Student: The target is a bacterial DinB family protein, with this sequence: MISKESAPAAWTTLMCELEDAQEHLTTLISEMSREVDYDEVNLRIDLGHVFAHLNRAWHLRDLAEDLDQEQWERAGQFPQDLDPV

The starting binder is a nanobody: QVQLQESGGGLVQPGSSLRLSCAASGFTFSDTVMHWVRQAPGKGPEWVSSISASGYSKNYATSVKGRFSISRDNPSKTLYLQMNSLRPEDSAVYYCAAYILDYISGSLELVFYRGQGTQVTVSS

Modelled complex:
């Protein structure tokens, strides 16, 4: 499981994802309670934000350490230099 | 396609300030936790700072606390790092970065993206 000591950047990201999900959910509940015109499209969008944050948090749970040298080099090589034709 | 492009680096004297920018595209920036990572010559990458998607939660490495400030502007899809009281040990290439879920070979995977970086050199 991820640890703040061995993977501080990944840990920080996971905590930020959980906090963002919490904020979105709190806002969603408030808006549903107060807004007459809140509809299914609003709910789909707002729940989508919550799900995205929780999903990223789940995928971060197992990082044993922040990026090693190989991962760091691959991250810089990912299609940042590809030019679509 | 995820793209991250850093700018704002330069050669400055100790004690100076610089503001770095990162232009983002190809993902939902406003829902994405963003990071600054730096790498000095001959060293591995060092995490510098992170900011939550909303911008309310900000975290810093001990070596930069009180001197650096991370911020974001979600409408313009831009991440910032204000660097004050710069020291020679802050000299590095600075990268903006994010963990993004992406489909790789038919599987949804968490992928770390970074830009090409912007050089900061602090020297008298």
């Amino acid at each position: 499981m991820i640890s703040k000591e061995s993977a501080p950047a990944a840990w920080t990201t996971l905590m930020c994802e959980l906090e963002d999900a919490q904020e979105h959910l709190t806002t969603l509940i408030s808006e549903m309670s107060r807004e007459v015109d809140y509809d299914e499209v609003n709910l789909r969008i707002d729940l989508g934000h919550v799900f995205a944050h929780l999903n990223r948090a789940w995928h971060l749970r197992d990082l044993a350490e922040d990026l090693d040298q190989e991962q760091w080099e691959r991250a810089g090589q990912f299609p940042q230099d590809l030019d679509p034709v | 396609q995820v793209q991250l492009q850093e700018s704002g680096g330069g050669l400055v004297q100790p004690g100076s300030s610089l503001r770095l920018s990162c232009a983002a595209s190809g993902f939902t920036f406003s829902d994405t936790v963003m990071h600054w990572v730096r790498q000095a010559p001959g060293k591995g990458p060092e995490w510098v700072s992170s900011i939550s998607a909303s911008g309310y939660s900000k975290n810093y490495a001990t070596s930069v606390k009180g001197r650096f400030s991370i911020s974001r502007d979600n409408p313009s899809k831009t991440l910032y790092l204000q660097m004050n009281s710069l020291r020679p040990e802050d000299s590095a290439v600075y990268y903006c970065a994010a963990y993004i879920l992406d489909y790789i070979s038919g599987s949804l995977e968490l992928v770390f993206y970074r830009g090409q970086g912007t050089q900061v050199t602090v020297s008298s």

How does it sit on the target?

Tutor: Every structure and every verdict on binding here comes from computation, not measurement. Residues are numbered sequentially along each chain, without an antibody scheme.

The nanobody lies across the target's helices. In CDR1, V33 rests on target T13, C16 and E17, while D31 and H35 hydrogen-bond to target H49 and T13, respectively. CDR2 hydrogen-bonds to the target's acidic E19, D20 and E23. In CDR3, Y99, L101 and L110 cover the target from N55 to L63, and F112 joins framework residues around target W72.

Student: What comes of I to M at position 100 and D to G at position 102? Neither original CDR3 residue has a steady target contact.

Tutor: This variant ranks higher and becomes the best design so far. M100 packs against target L82, G102 brushes the target's L82 to V85, and binder L101 gains a backbone hydrogen bond with V85, though binder S54 loses its bond to E23. The loop may now fit the target's tail better, but neither substitution can be credited alone.

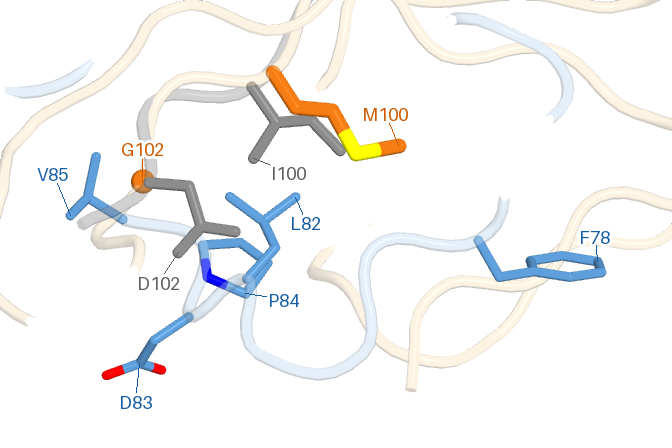
I to M at position 100 and D to G at position 102 near target F78 and L82 to V85, with old side chains gray, new ones orange and target residues blue. These views use one predicted model apiece and draw its polar contacts as dashes; a bond that most other predictions lack is treated as absent in the text.

Student: How about V to Y at position 33 with S to M at position 57? The valine touches target T13, C16 and E17, and the CDR2 serine hydrogen-bonds to E19.

Tutor: Predicted affinity is far lower, so both are dropped. No reliable binding arrangement emerges, leaving only a guess that tyrosine crowds the helix.

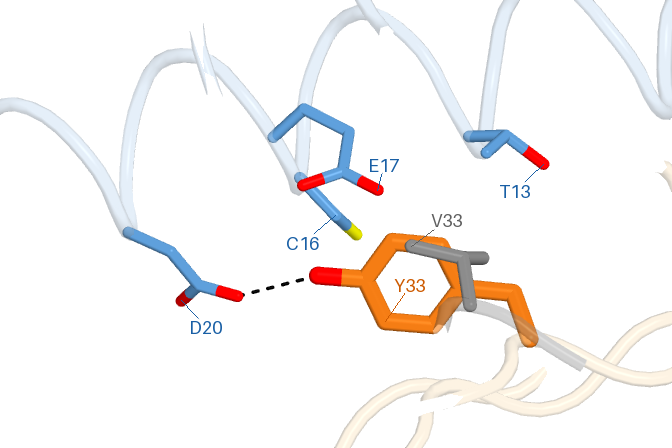
V to Y at position 33, with target T13, C16, E17 and D20.

Student: And V to F at position 33, against that same helix, with L to A at position 108? That CDR3 leucine only grazes target H59 and V85.

Tutor: The pair comes out behind in the prediction. Its placement is too uncertain to give contacts, though a ring at position 33 may again be too bulky.

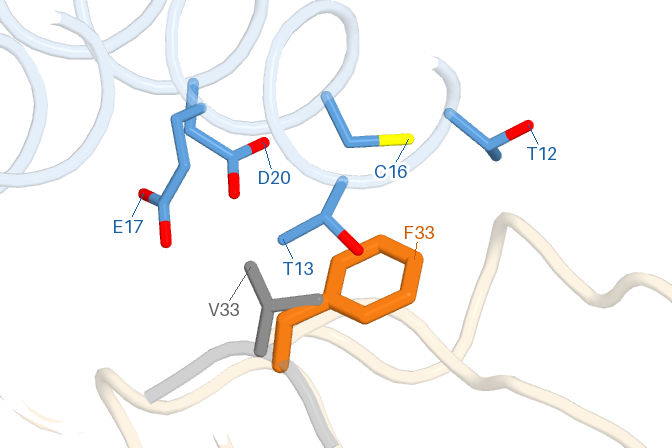
V to F at position 33, with target T12, T13, C16, E17 and D20.

Student: What about S to T at position 57 alone, where serine bonds to target E19?

Tutor: The ranking hardly moves, and serine stays. Threonine only skims E19, and binder A53 loses its bond to target D20, suggesting that these polar contacts are not decisive.

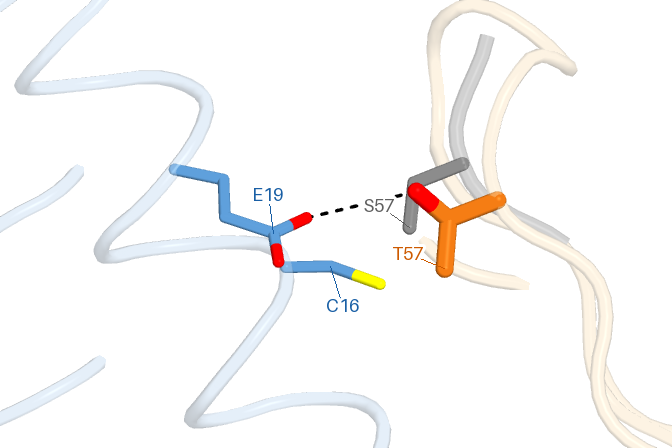
S to T at position 57, beside target C16 and E19.

Student: Suppose that E19 partner changes from S to Y at position 57, along with F to L at position 112, which rests on target W72.

Tutor: That gives a poorer predicted binder. Y57 lies against target M15, C16 and E19, and L112 against W72 and A75, while binder V33 loses target T13. Leucine may replace aromatic packing imperfectly, but the tyrosine could also be responsible.

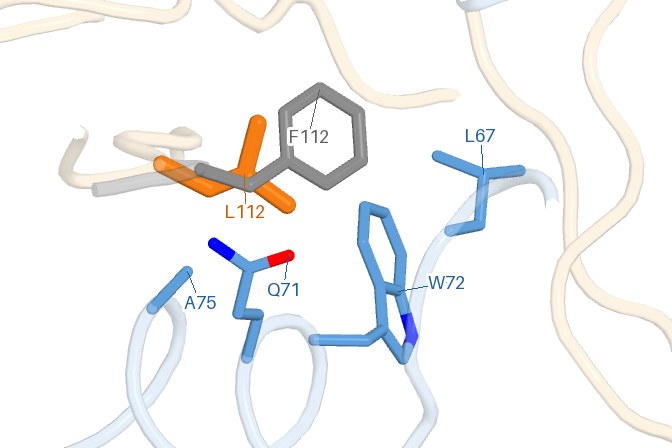
F to L at position 112, among target L67, Q71, W72 and A75.

Student: What of S to K at position 54 and L to H at position 108? The CDR2 serine lightly touches target D20 and E23, as the leucine does H59 and V85.

Tutor: Predicted affinity is about the same, and neither is kept. H108 settles against target H59, but K54 merely brushes D20, forming no salt bridge despite the opposite charges.

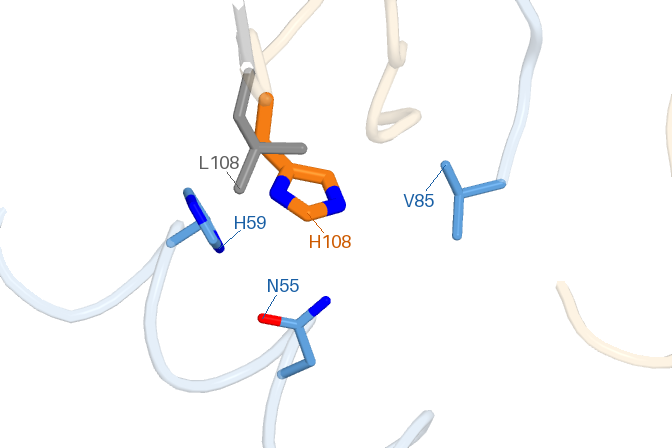
L to H at position 108, with target N55, H59 and V85.

Student: And S to M at position 54, by those same acids, with I to M at position 104, a CDR3 contact of target L82?

Tutor: It ranks about level with the best design so far, which stays. M54 reaches target E23 and H24, and M104 touches D81 and L82. Pinning down flexible methionines may cost as much as their contacts return.

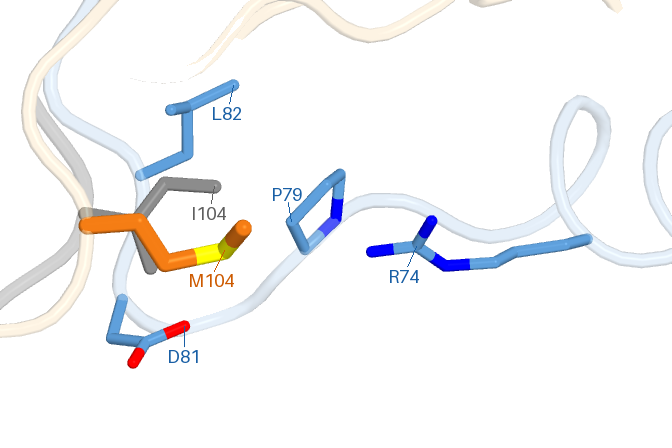
I to M at position 104, near target R74, P79, D81 and L82.

Student: Take G to F at position 102 and Y to D at position 103. The glycine skims the target's tail, while the tyrosine packs against V85 and shares a backbone hydrogen bond with D83.

Tutor: Little changes in predicted affinity, so neither carries forward. F102 covers target F78 and L82 to P84, whereas D103 keeps only a faint touch on V85. A gain and a loss may cancel.

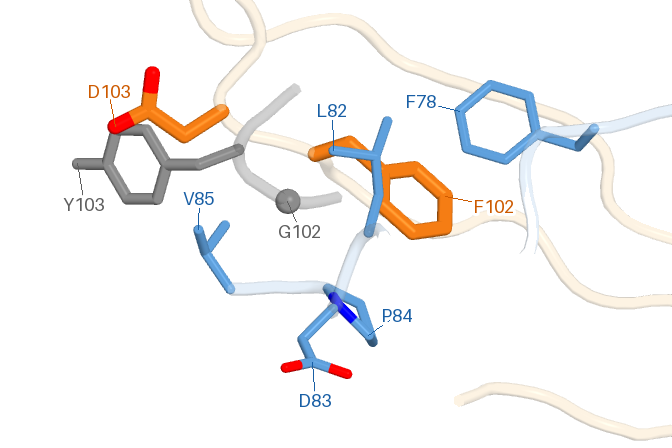
G to F at position 102 and Y to D at position 103, with target F78 and L82 to V85.

Student: What happens with V to N at position 33 and S to N at position 52? Both old residues touch target C16, and the valine also meets T13 and E17.

Tutor: Together they are expected to reduce affinity. Both asparagines still touch C16, and they add hydrogen bonds, N33 to target E17 and N52 to D20. Those bonds may not repay the cost of stripping water from polar groups.

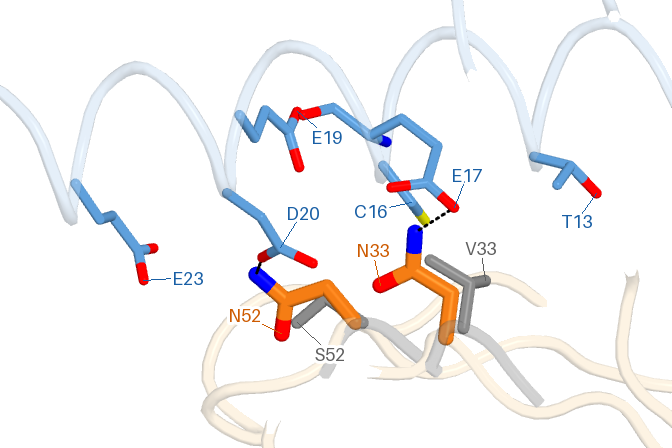
V to N at position 33 and S to N at position 52, along the target helix from T13 to E23.

Student: How does S to L at position 50 fare? This CDR2 serine sits against target T12.

Tutor: It comes out far ahead in the prediction and is now the best design so far. L50 keeps T12 and adds target A9, while binder D31 picks up target H53. Leucine probably fills spare room beside the methyl groups of alanine and threonine, burying nonpolar surface.

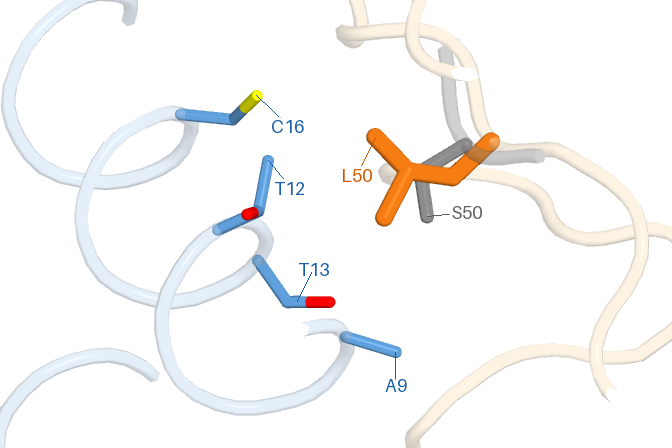
S to L at position 50, facing target A9, T12, T13 and C16.

Student: With L50 in place, what about V to W at position 33? The valine now contacts target T13 and E17.

Tutor: The variant ranks far lower, with no dependable placement on the target. This substitution stands alone, strengthening the inference that large rings do not fit here.

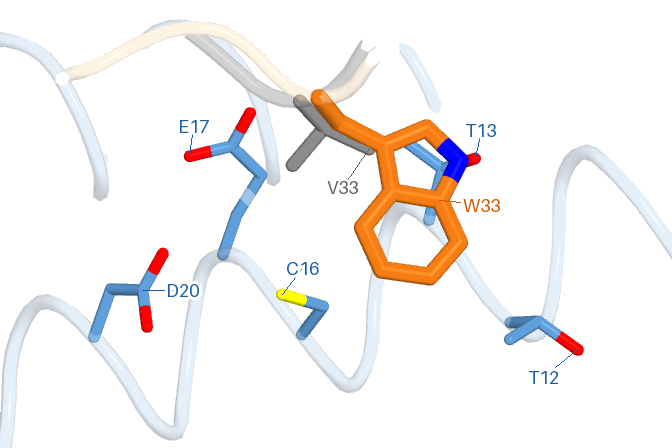
V to W at position 33, with target T12, T13, C16, E17 and D20.

Student: And G to L at position 102 with F to Y at position 112? The glycine still grazes the tail, and the phenylalanine meets target L67, Q71 and W72.

Tutor: The prediction is roughly a tie, so neither is adopted. L102 touches target L82 and P84, and Y112 lies against L67, W72 and A75, while binder Y103 loses its backbone bond to D83. Another aromatic ring seems tolerable at position 112.

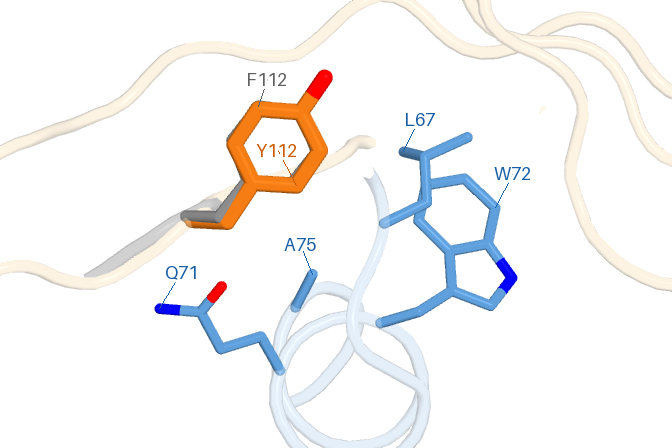
F to Y at position 112, among target L67, Q71, W72 and A75.

Student: What about S to R at position 107 and L to Y at position 108? The serine has no stable target contact, and the leucine just brushes target H59 and V85.

Tutor: This is a better predicted binder, and both carry forward. Y108 packs against target N55, H59 and V85, while R107 finds no steady partner. The tyrosine plausibly bridges helix and tail, although an effect of the arginine's charge cannot be excluded.

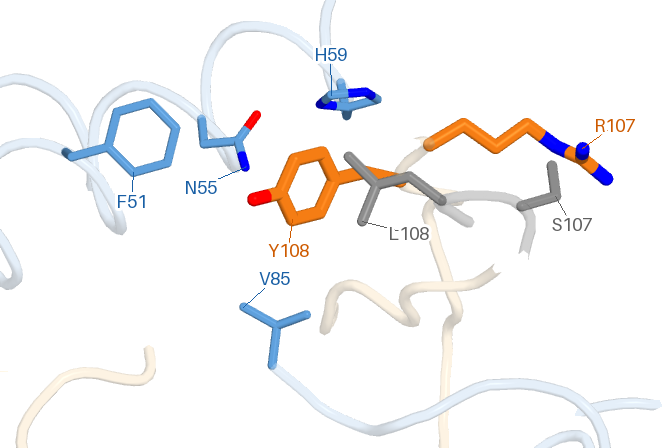
S to R at position 107 and L to Y at position 108, with target F51, N55, H59 and V85.

Student: What does Y to I at position 99 do? The tyrosine spans target A10, T13, L60 and L63.

Tutor: It is expected to reduce affinity sharply. Of those partners, isoleucine keeps only L60, and binder H35 loses its hydrogen bond to target T13. The shorter, branched side chain apparently cannot reach both helices.

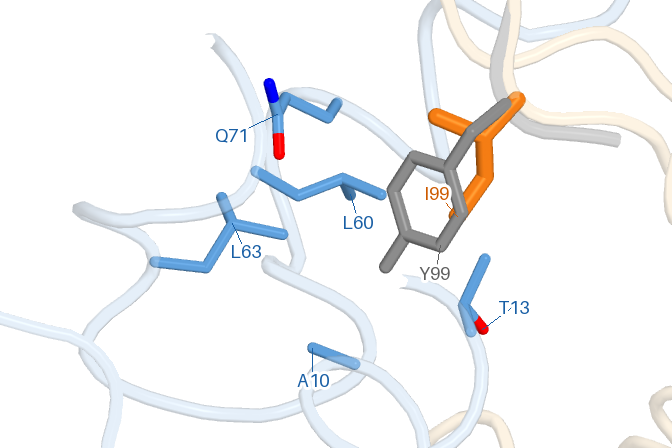
Y to I at position 99, with target A10, T13, L60, L63 and Q71.

Student: Consider S to R at position 57 and F to N at position 112. The serine now skims target C16 and E19, and the phenylalanine contacts L67, Q71 and W72.

Tutor: Predicted affinity is lower. R57 forms a salt bridge with target E19, but N112 hardly reaches L67, W72 and A75. Lost aromatic packing may outweigh the charge pair, though the two effects are not separated.

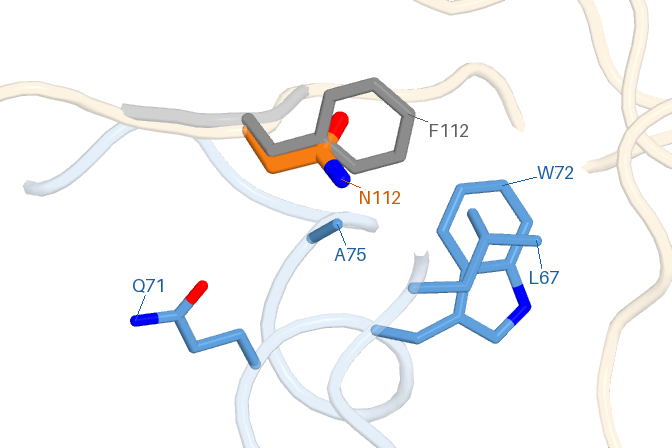
F to N at position 112, among target L67, Q71, W72 and A75.

Student: And L to I at position 50 with Y to G at position 108? The leucine rests on target A9 and T12, the tyrosine on N55, H59 and V85.

Tutor: That variant ranks lower than the best design so far. I50 retains both partners, whereas G108 only grazes target H59. The missing ring is the likelier cause, but isoleucine's shape could contribute.

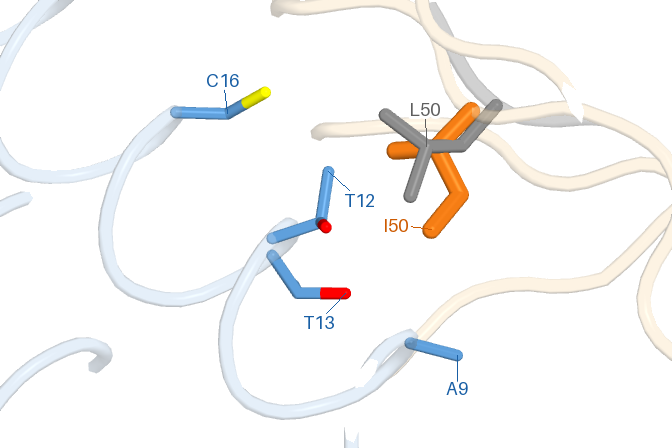
L to I at position 50, facing target A9, T12, T13 and C16.

Student: How about V to A at position 33 and G to Q at position 102? The valine meets target T13, C16 and E17, and the glycine lightly touches F78 and the tail.

Tutor: The pair falls far behind in the prediction. A33 makes only glancing contact with target T13 and E17, as Q102 does with the tail, and binder L50 loses target A9. Since other variants tolerate larger residues at position 102, an undersized alanine is the main suspect.

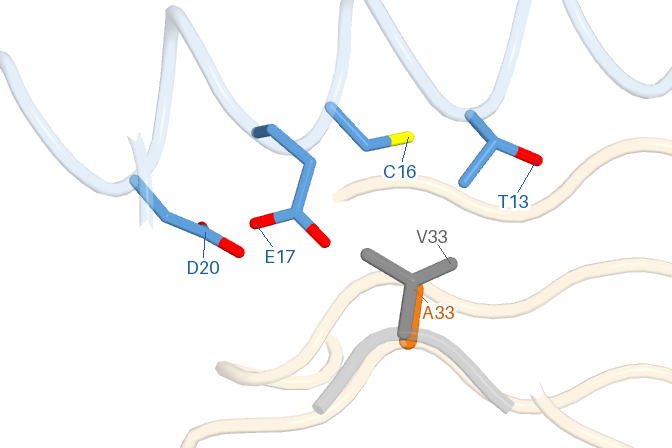
V to A at position 33, with target T13, C16, E17 and D20.

Student: What follows from L to F at position 101? The leucine contacts target N55, R56, H59 and V85, and its backbone bonds to that of V85.

Tutor: The result is a much poorer predicted binder. F101 keeps the three helical partners but loses both the packing and the bond with V85. The larger ring may disturb the loop's fit against the tail.

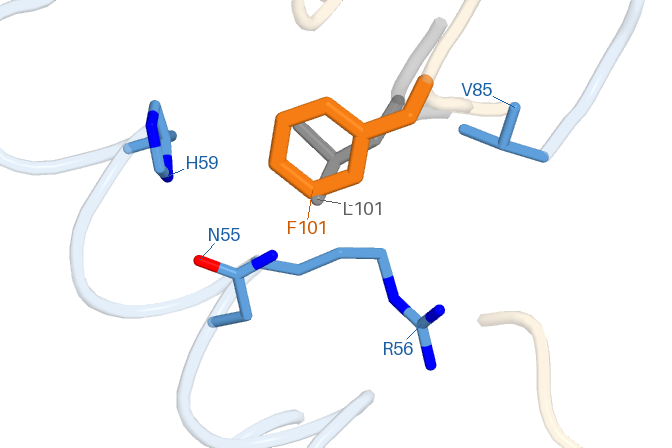
L to F at position 101, with target N55, R56, H59 and V85.

Student: Which design ranks highest overall?

Tutor: The one combining S to L at position 50, I to M at position 100, D to G at position 102, S to R at position 107 and L to Y at position 108. Its predicted affinity is far higher than the starting design's, and its interface is modelled with confidence. Its sequence is: QVQLQESGGGLVQPGSSLRLSCAASGFTFSDTVMHWVRQAPGKGPEWVSLISASGYSKNYATSVKGRFSISRDNPSKTLYLQMNSLRPEDSAVYYCAAYMLGYISGRYELVFYRGQGTQVTVSS

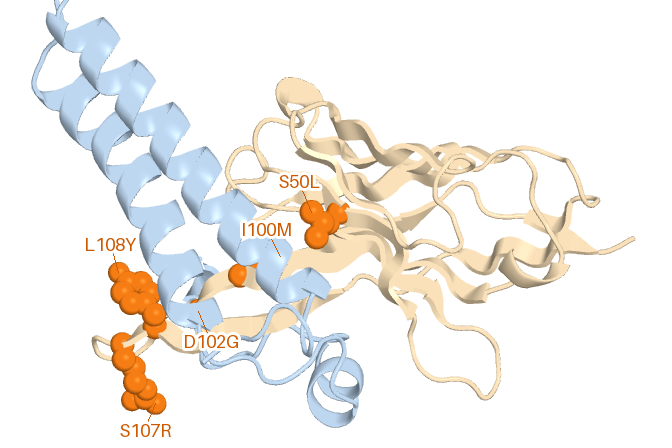
The whole final complex, with the target pale blue, the binder pale orange and side chains that differ from the start as orange spheres.

Student: So what does this target want from a binder?

Tutor: The predictions favor closely fitted, mostly nonpolar side chains. Against the target's A9 to E17 stretch, that means leucine at binder position 50 and valine at 33. In CDR3, they favor tyrosine at 99 to span two helices, and leucine at 101 and probably tyrosine at 108 to link target N55 and H59 with V85. Binder M100 and G102 are favored as a pair beside the tail, and an aromatic ring at 112 appears to suit target W72.

They argue against rings at positions 33 and 101, against shortening Y99 and, less directly, against a tiny or polar residue at 33. Variants that add hydrogen bonds or a salt bridge to the target's acidic residues while giving up nonpolar side chains rank lower, so the predictions favor preserving the packing first.